Designing a minibinder for an Entotheonella acetyltransferase

How can a small helical protein cover exposed aromatic rings while satisfying the polar groups and positive charges around them? That is the problem at this site on an acetyltransferase from Entotheonella, where loops present tyrosines and tryptophans beside arginines and lysines. All structures and outcomes here come from computation, not from measurement.

The target sequence: MGEGVWIRKHAIIGTNVAIGHYTHIGKKAEIGDTVADLYGVSIGDWSSIGKHTTIGFNVLVGHYTTVRKKVRIGNLVTIGDYVYIGKKAEICDGTVIPDYSVIPPNTKVGCP

The starting binder, which meets the site with two helices: MSEKEQAEDMLRRLKTRMKSLIIRLELVLAEPEFGEEEEVDANIIIHGMKRTPIEYAETERRLKAVQ

This is the structural model for those sequences.
Amino acid sequence: MGEGVWIRKHAIIGTNVAIGHYTHIGKKAEIGDTVADLYGVSIGDWSSIGKHTTIGFNVLVGHYTTVRKKVRIGNLVTIGDYVYIGKKAEICDGTVIPDYSVIPPNTKVGCP
Amino acid sequence: MSEKEQAEDMLRRLKTRMKSLIIRLELVLAEPEFGEEEEVDANIIIHGMKRTPIEYAETERRLKAVQ
């Protein structure tokens, strides 16, 4: 866990989660799997995970990336640097979100 | 890629980064209630905006050095 990390109340952080410097995790966010040892989550520096957002396993979130509140991020997702994901968006399994992307609120990406 | 091409590519990406940061800041500032979470997000965006011109200037110097 990096320097300057702020994890808010009732957030649930799994066992294989790496959080970069100066990154904020919002209230009641759920990141990773508390049981599985093999699949991790990496969140870069200067990033933000909004309240009530869920992130599965085997996920990469880059640096300077903002994930707003109530976002659902599945498994095997790669999110680049300088990405903005609007509130209540859903990023489905296996999706790659390139650097500098802006995902509008309530948008589904990579979903069947 | 050559060192020249790498620098040119980086300059292009830094311009795209700034445009994205501007849009992101507008979205955060438009939130109906601007609370602590929005302030954190805005500070992250602003930090990126401060870094980007510095990286741009450094990359320009590298490009001039190889021309």

Each candidate alters the working design, meaning the best binder so far, and is compared with it. Changes always refer to the binder.

The binder's Glu38, in the second helix, lies against the target's Arg68 and forms a salt bridge with it. Could E38T give the binder a tighter hold? Yes, a much tighter hold is predicted, and the change is kept. Thr38 only grazes Arg68, which now pairs with the binder's Glu37, while the binder's Asp41 gains a hydrogen bond to the target's Thr66. Other contacts disappear, so this rearrangement does not clearly explain the gain.

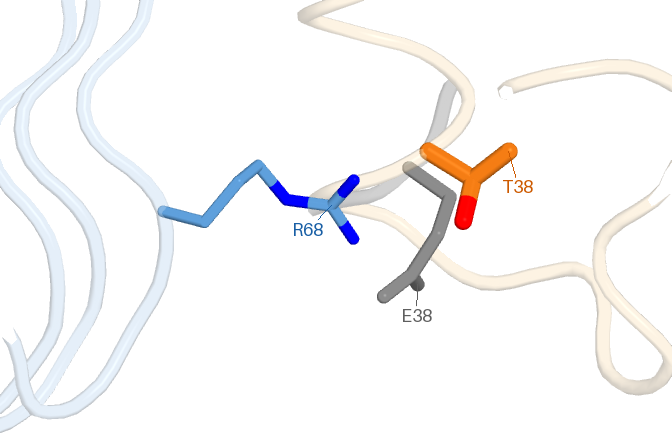
E38T beside the target's Arg68, with the old side chain gray, the new one orange and target residues blue. The close-ups each come from a single predicted structure, whose polar contacts are dashed; the text goes by what most predictions agree on, which may be fewer bonds.

In the first helix, the binder's Leu27 rests on the target's Tyr84. Is L27E bad news for binding? Yes, the prediction is very bad news, and Leu27 stays. The variant cannot be placed reliably on the target. A charged carboxylate probably makes a poor cover for an aromatic ring.

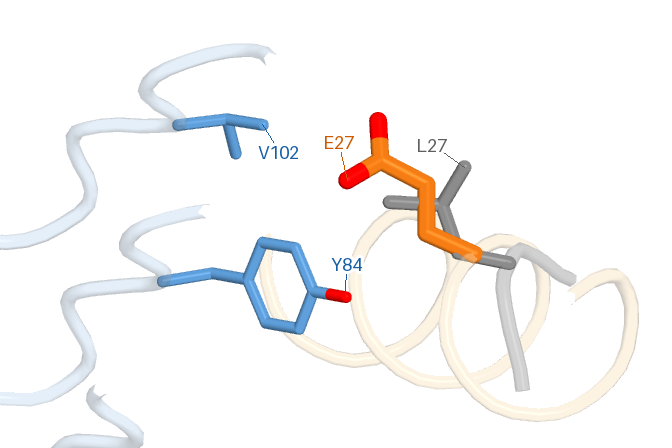
L27E with the target's Tyr84 and Val102.

The binder's Ile23 and Leu27 touch the target's Val102 and Tyr84, respectively. Its His47 meets the target's Trp46 and Tyr64, hydrogen bonding to the latter. If we make I23V+L27V+H47R, do we lose affinity? Yes, predicted affinity falls, and the changes are dropped. All three replacements keep their partners, but the binder's Asp41 loses its salt bridge to the target's Arg68. That loss or the smaller valines may contribute.

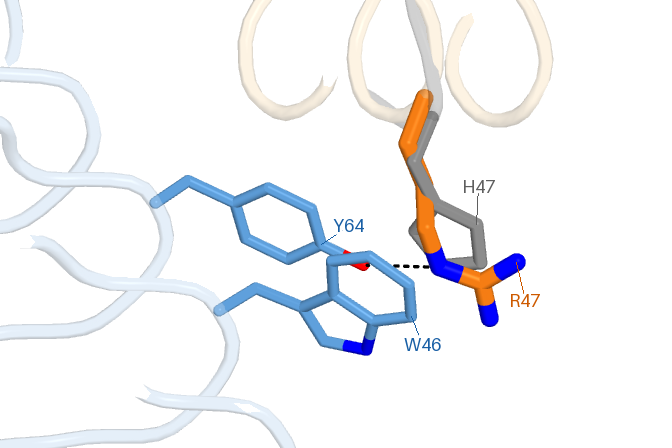
H47R with the target's Trp46 and Tyr64.

The binder's Met10 has no steady partner. Its Arg24 touches the target's Tyr84 and hydrogen bonds to Thr66 and the Tyr64 backbone, while its His47 engages the target's Trp46 and Tyr64. What verdict describes the predicted binding consequence of M10E+R24Q+H47Q? Improvement. The gain is large, and all three changes enter the working design. Gln24 stays on Tyr84 and hydrogen bonds to the target's Tyr82 backbone, Gln47 retains Trp46, and Glu10 makes no lasting contact. The new backbone bond may help, but no change can be credited alone.

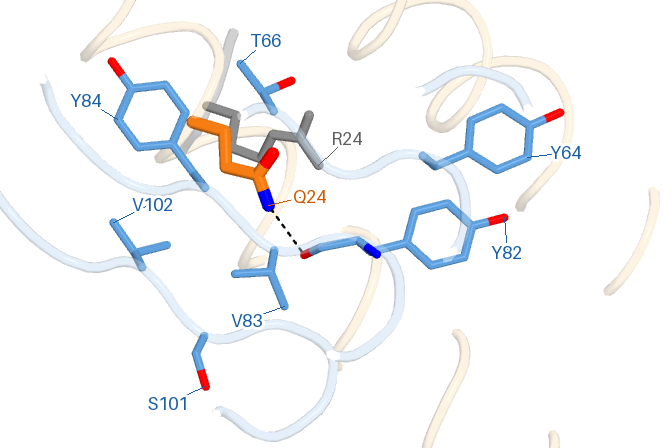
R24Q among the target's Tyr64, Thr66, Tyr82 and Tyr84.

The binder's Gln24 now links the target's Tyr82 backbone and Tyr84. How does Q24M stack up against the working design? It falls behind on predicted binding, so Gln24 remains. Methionine touches the target's Tyr82, Val83, Tyr84 and Val102 but loses the hydrogen bond, suggesting that a well-placed polar group is worth more here than wider nonpolar contact.

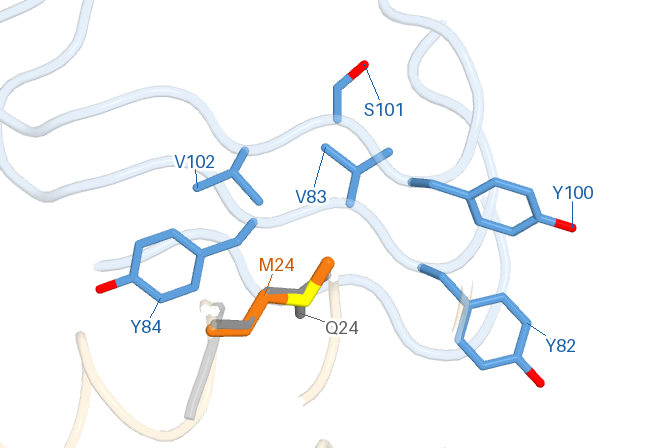
Q24M with the target's Tyr82, Val83, Tyr84 and Val102.

The binder's loop residue Glu31 forms a salt bridge with the target's Arg68, and its second-helix Ile44 nestles among the target's Trp46, Ser47, Ser48 and Tyr64. True or false: E31R+I44V strengthens binding? False; predicted binding weakens, and neither change is kept. Arg31 finds no steady partner, and the shorter Val44 no longer reaches Ser48. Either loss could matter.

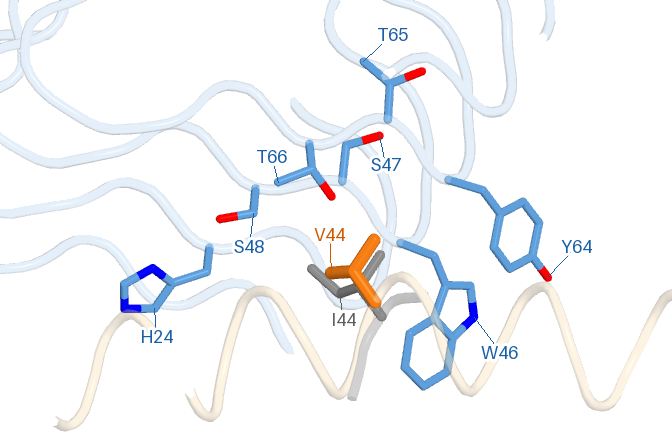
I44V with the target's Trp46, Ser47, Ser48 and Tyr64.

The binder's Arg17 lies against the target's Tyr82 and Tyr100, hydrogen bonding to Tyr82. Its Arg51 touches and hydrogen bonds to the target's Tyr64. Is R17L+R51F bad news for binding? Yes, very bad news in the prediction, and both arginines stay. Leu17 keeps both tyrosines without the hydrogen bond, Phe51 has no stable contact, and the binder's Leu21 loses Tyr82. These tyrosines may reward polar partners as well as nonpolar cover.

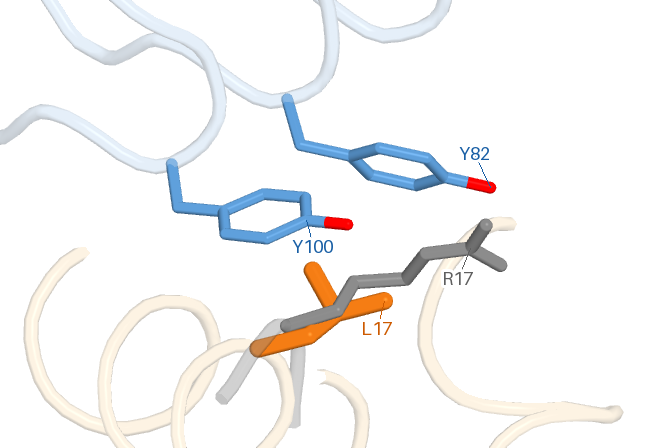
R17L with the target's Tyr82 and Tyr100.

The binder's Gln24 bonds to the target's Tyr82 backbone, while its Ile44 sits by the target's Trp46 and Tyr64. If we make Q24R+I44L, do we lose affinity? Yes, predicted affinity falls sharply, and the candidate is set aside. No dependable bound arrangement emerges. Earlier designs accommodate Arg24, which casts some suspicion on leucine's different branching, though its effect is not isolated.

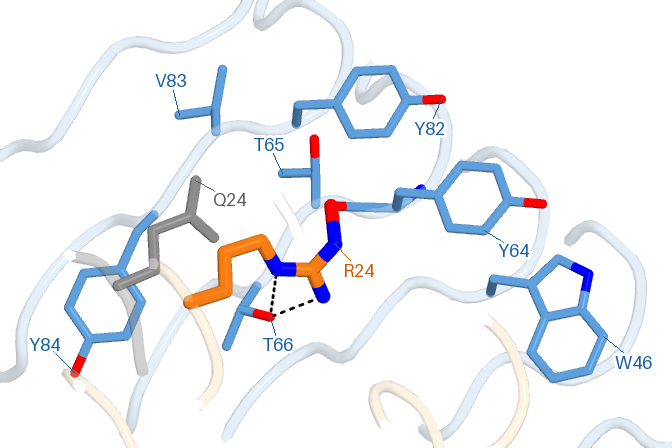
Q24R with the target's Tyr64, Thr66, Tyr82 and Tyr84.

The binder's Ser20 and Gln24 hydrogen bond to the target's backbone at Tyr100 and Tyr82, respectively. What is the predicted effect of S20Y+Q24Y on binding? Decline. The working design stands. Tyr20 contacts a broad patch and bonds to the target's Val83 and Tyr84 backbone, while Tyr24 bonds to the target's Thr66. However, the binder's Ile23, Val28 and Glu37 lose contacts, so the bulky rings may gain ground at their neighbors' expense.

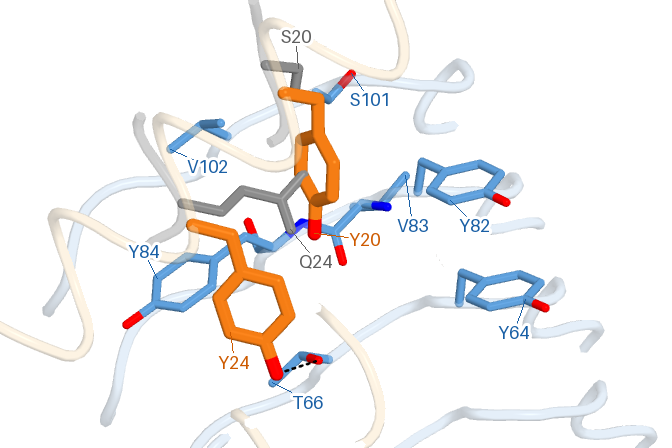
S20Y+Q24Y with the target's Thr66, Tyr82, Val83, Tyr84 and Val102.

The binder's Gln24 and Val28 both touch the target's Tyr84. Its Glu37 lies against the target's Gly50 and Lys51, bonding to the lysine's backbone. How does Q24T+V28F+E37I compare with the working design? It is far behind in predicted binding and is dropped. Its placement is too uncertain to assign contacts, although lost hydrogen bonds or crowding by phenylalanine are plausible causes.

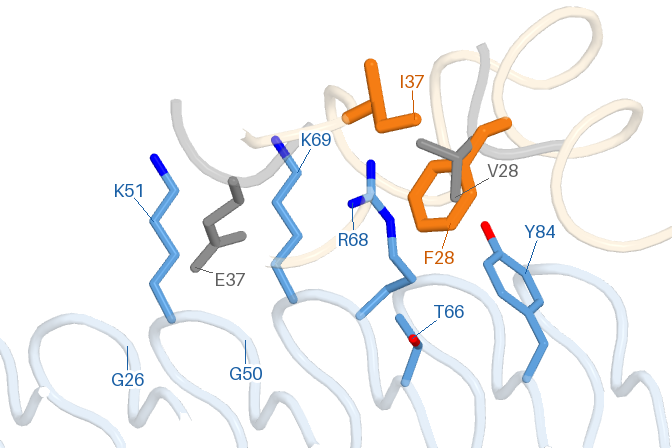
E37I and V28F laid onto the earlier design's pose, near the target's Gly50, Lys51, Arg68 and Tyr84.

The binder's Gly48, in the second helix, just brushes the target's Tyr64 and Tyr82. True or false: G48Q strengthens binding? False; binding is predicted to become much weaker, and glycine stays. The modelling finds no convincing complex. Glycine probably lets the helix approach these rings more closely than a glutamine side chain allows.

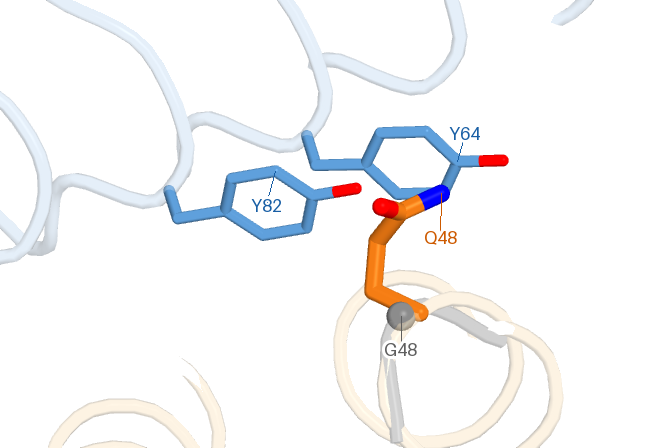
G48Q laid onto the earlier design's pose, beside the target's Tyr64 and Tyr82.

The binder's Asp41 hydrogen bonds to the target's Ser48, touches Thr66 and pairs with Arg68. Its Gln47 rests on the target's Trp46, and its Glu55 skims the target's Tyr82. Could D41G+Q47L+E55P tighten the hold? No, a far looser hold is predicted, and none is kept. There is no trustworthy structure of the complex. Removing aspartate's interactions could hurt, and both glycine and proline tend to destabilize helices.

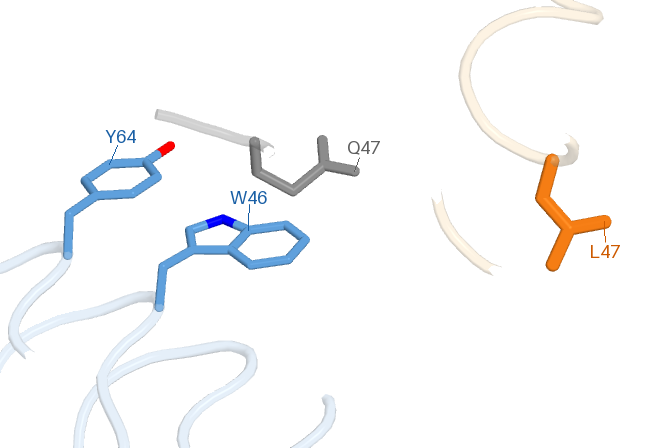
Q47L laid onto the earlier design's pose, beside the target's Trp46 and Tyr64.

The binder's Arg17 meets the target's Tyr82 and Tyr100, its Val28 meets Tyr84, and its Glu37 meets Gly50 and Lys51. Is R17W+V28W+E37Y bad news for binding? Yes, predicted binding suffers greatly, and the working design is unchanged. The binder shifts: Trp17 spreads toward the target's Tyr84 and Val102, Tyr37 bonds to the target's Arg68, and Trp28 lacks a steady partner. The binder's Thr16 and Ser20 both lose Tyr100, suggesting that the large rings cannot fit the previous arrangement.

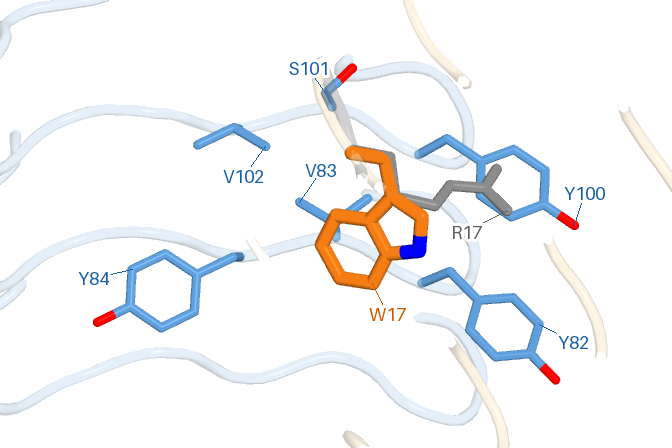
R17W with the old binder laid onto the new pose, near the target's Tyr82, Tyr84, Tyr100 and Val102.

The binder's Glu37 touches the target's Gly50 and bonds to the Lys51 backbone. If we make E37K, do we lose affinity? Yes, computed affinity falls, so glutamate remains. Lys37 bonds instead to the target's Ser48 and brings a positive charge close to the target's Arg68. Repulsion and the lost backbone bond likely outweigh the new interaction.

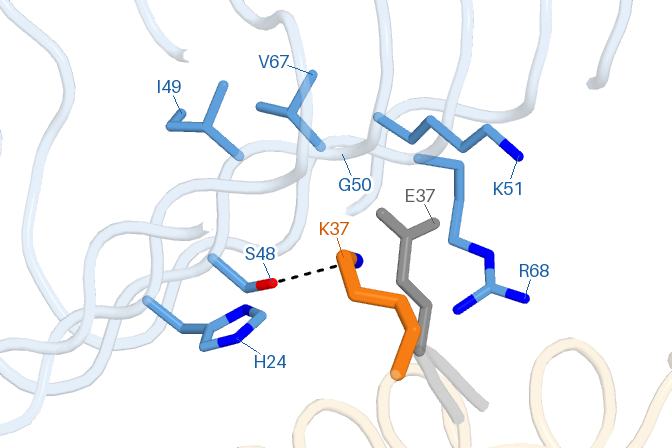
E37K with the target's Ser48, Gly50, Lys51 and Arg68.

The binder's Val28 leans on the target's Tyr84. How does V28I stack up against the working design? It is roughly level in predicted binding and is not adopted. Isoleucine keeps Tyr84 and also reaches the target's Arg68, but the extra contact apparently adds little.

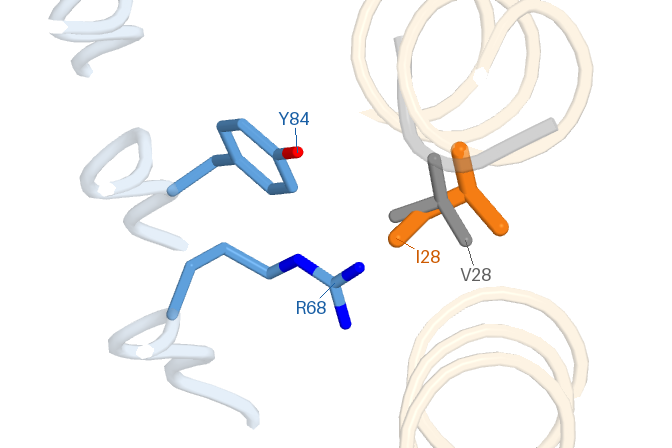
V28I with the target's Arg68 and Tyr84.

The binder's Leu27 covers the target's Tyr84, and its Arg51 hydrogen bonds to the target's Tyr64. What verdict describes the predicted binding consequence of L27M+R51L? None. The working design stays. Met27 extends to the target's Val102 and Pro104, while Leu51 touches Tyr64 without the bond. Added contacts, including a hydrogen bond from the binder's Thr38 to the target's Arg68, may offset that loss, or the lost bond may matter little.

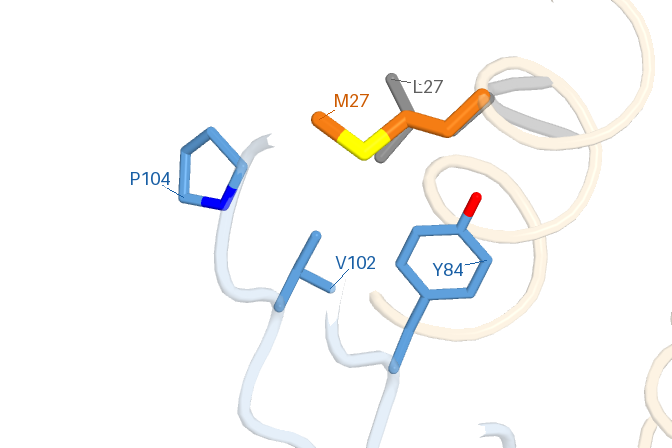
L27M with the target's Tyr84, Val102 and Pro104.

The binder's Val28 sits against the target's Tyr84, while its Thr38 scarcely reaches the target's Arg68. True or false: V28L+T38E strengthens binding? True, predicted binding improves, and both changes are kept. Leu28 and Glu38 both contact Arg68, with Glu38 forming a salt bridge as the binder's Glu31 loses its own. The binder's Ile45 now meets Tyr84. Since removing Glu38 is favorable in the starting design, its value probably depends on the surrounding residues.

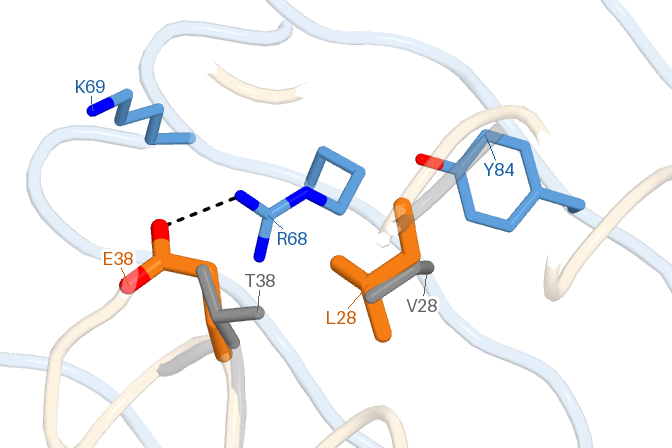
V28L+T38E with the target's Arg68, Lys69 and Tyr84.

The binder's Asp41 engages the target's Ser48, Thr66 and Arg68. Could D41E give a tighter hold? No, the predicted hold stays similar, and aspartate is retained. The longer glutamate keeps Thr66 and the Arg68 salt bridge but loses the Ser48 hydrogen bond. Preserved charge and new salt bridges elsewhere may compensate.

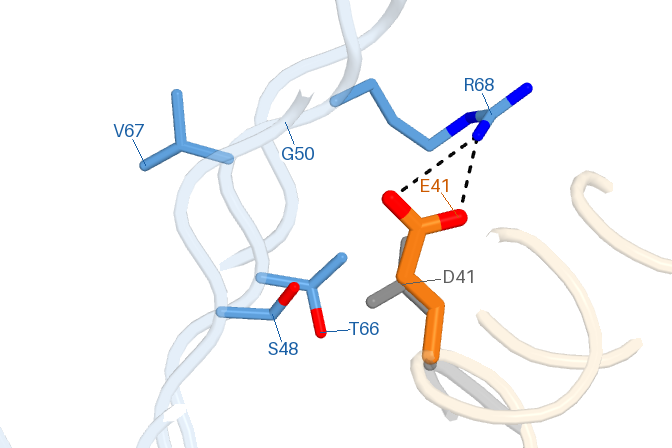
D41E with the target's Ser48, Thr66 and Arg68.

The best design overall carries M10E+R24Q+V28L+H47Q, with position 38 back at its original glutamate. Its interface is modelled with confidence, and it is predicted to bind far better than the start.

Its sequence: MSEKEQAEDELRRLKTRMKSLIIQLELLLAEPEFGEEEEVDANIIIQGMKRTPIEYAETERRLKAVQ

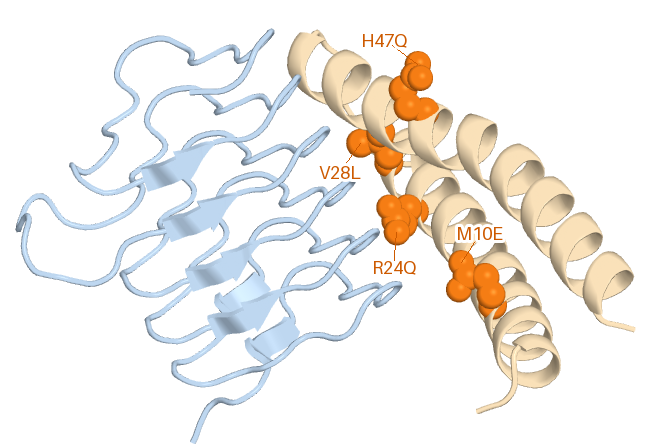
The final complex, with the target pale blue, the binder pale orange and side chains that differ from the start as orange spheres.

On the binder's first helix, the predictions favor a mix of hydrogen bonds and moderate nonpolar bulk. Arg17 bonds to the target's Tyr82, while the binder's Ser20 and Gln24 reach the target's backbone. The binder's Leu21, Ile23 and Leu27 cover the target's Tyr82, Val102 and Tyr84, respectively, and its Leu28 lies against the target's Arg68.

On the second helix, they favor acidic residues at 37 and 41, facing the target's Lys51 and Arg68, with Glu38 favored alongside the binder's Leu28. Ile44 and Gln47 of the binder fit against the target's Trp46, and the binder's Gly48 appears to leave necessary room. There is some latitude for glutamate at 41, or for methionine at 27 together with leucine at 51.

The predictions disfavor negative charge at binder position 27, positive charge at 37, methionine at 24 and glutamine at 48. Every candidate that adds aromatic rings also fares worse, although each carries several changes. Against this target, they favor side chains that preserve the fit and its hydrogen bonds over those that simply touch more residues.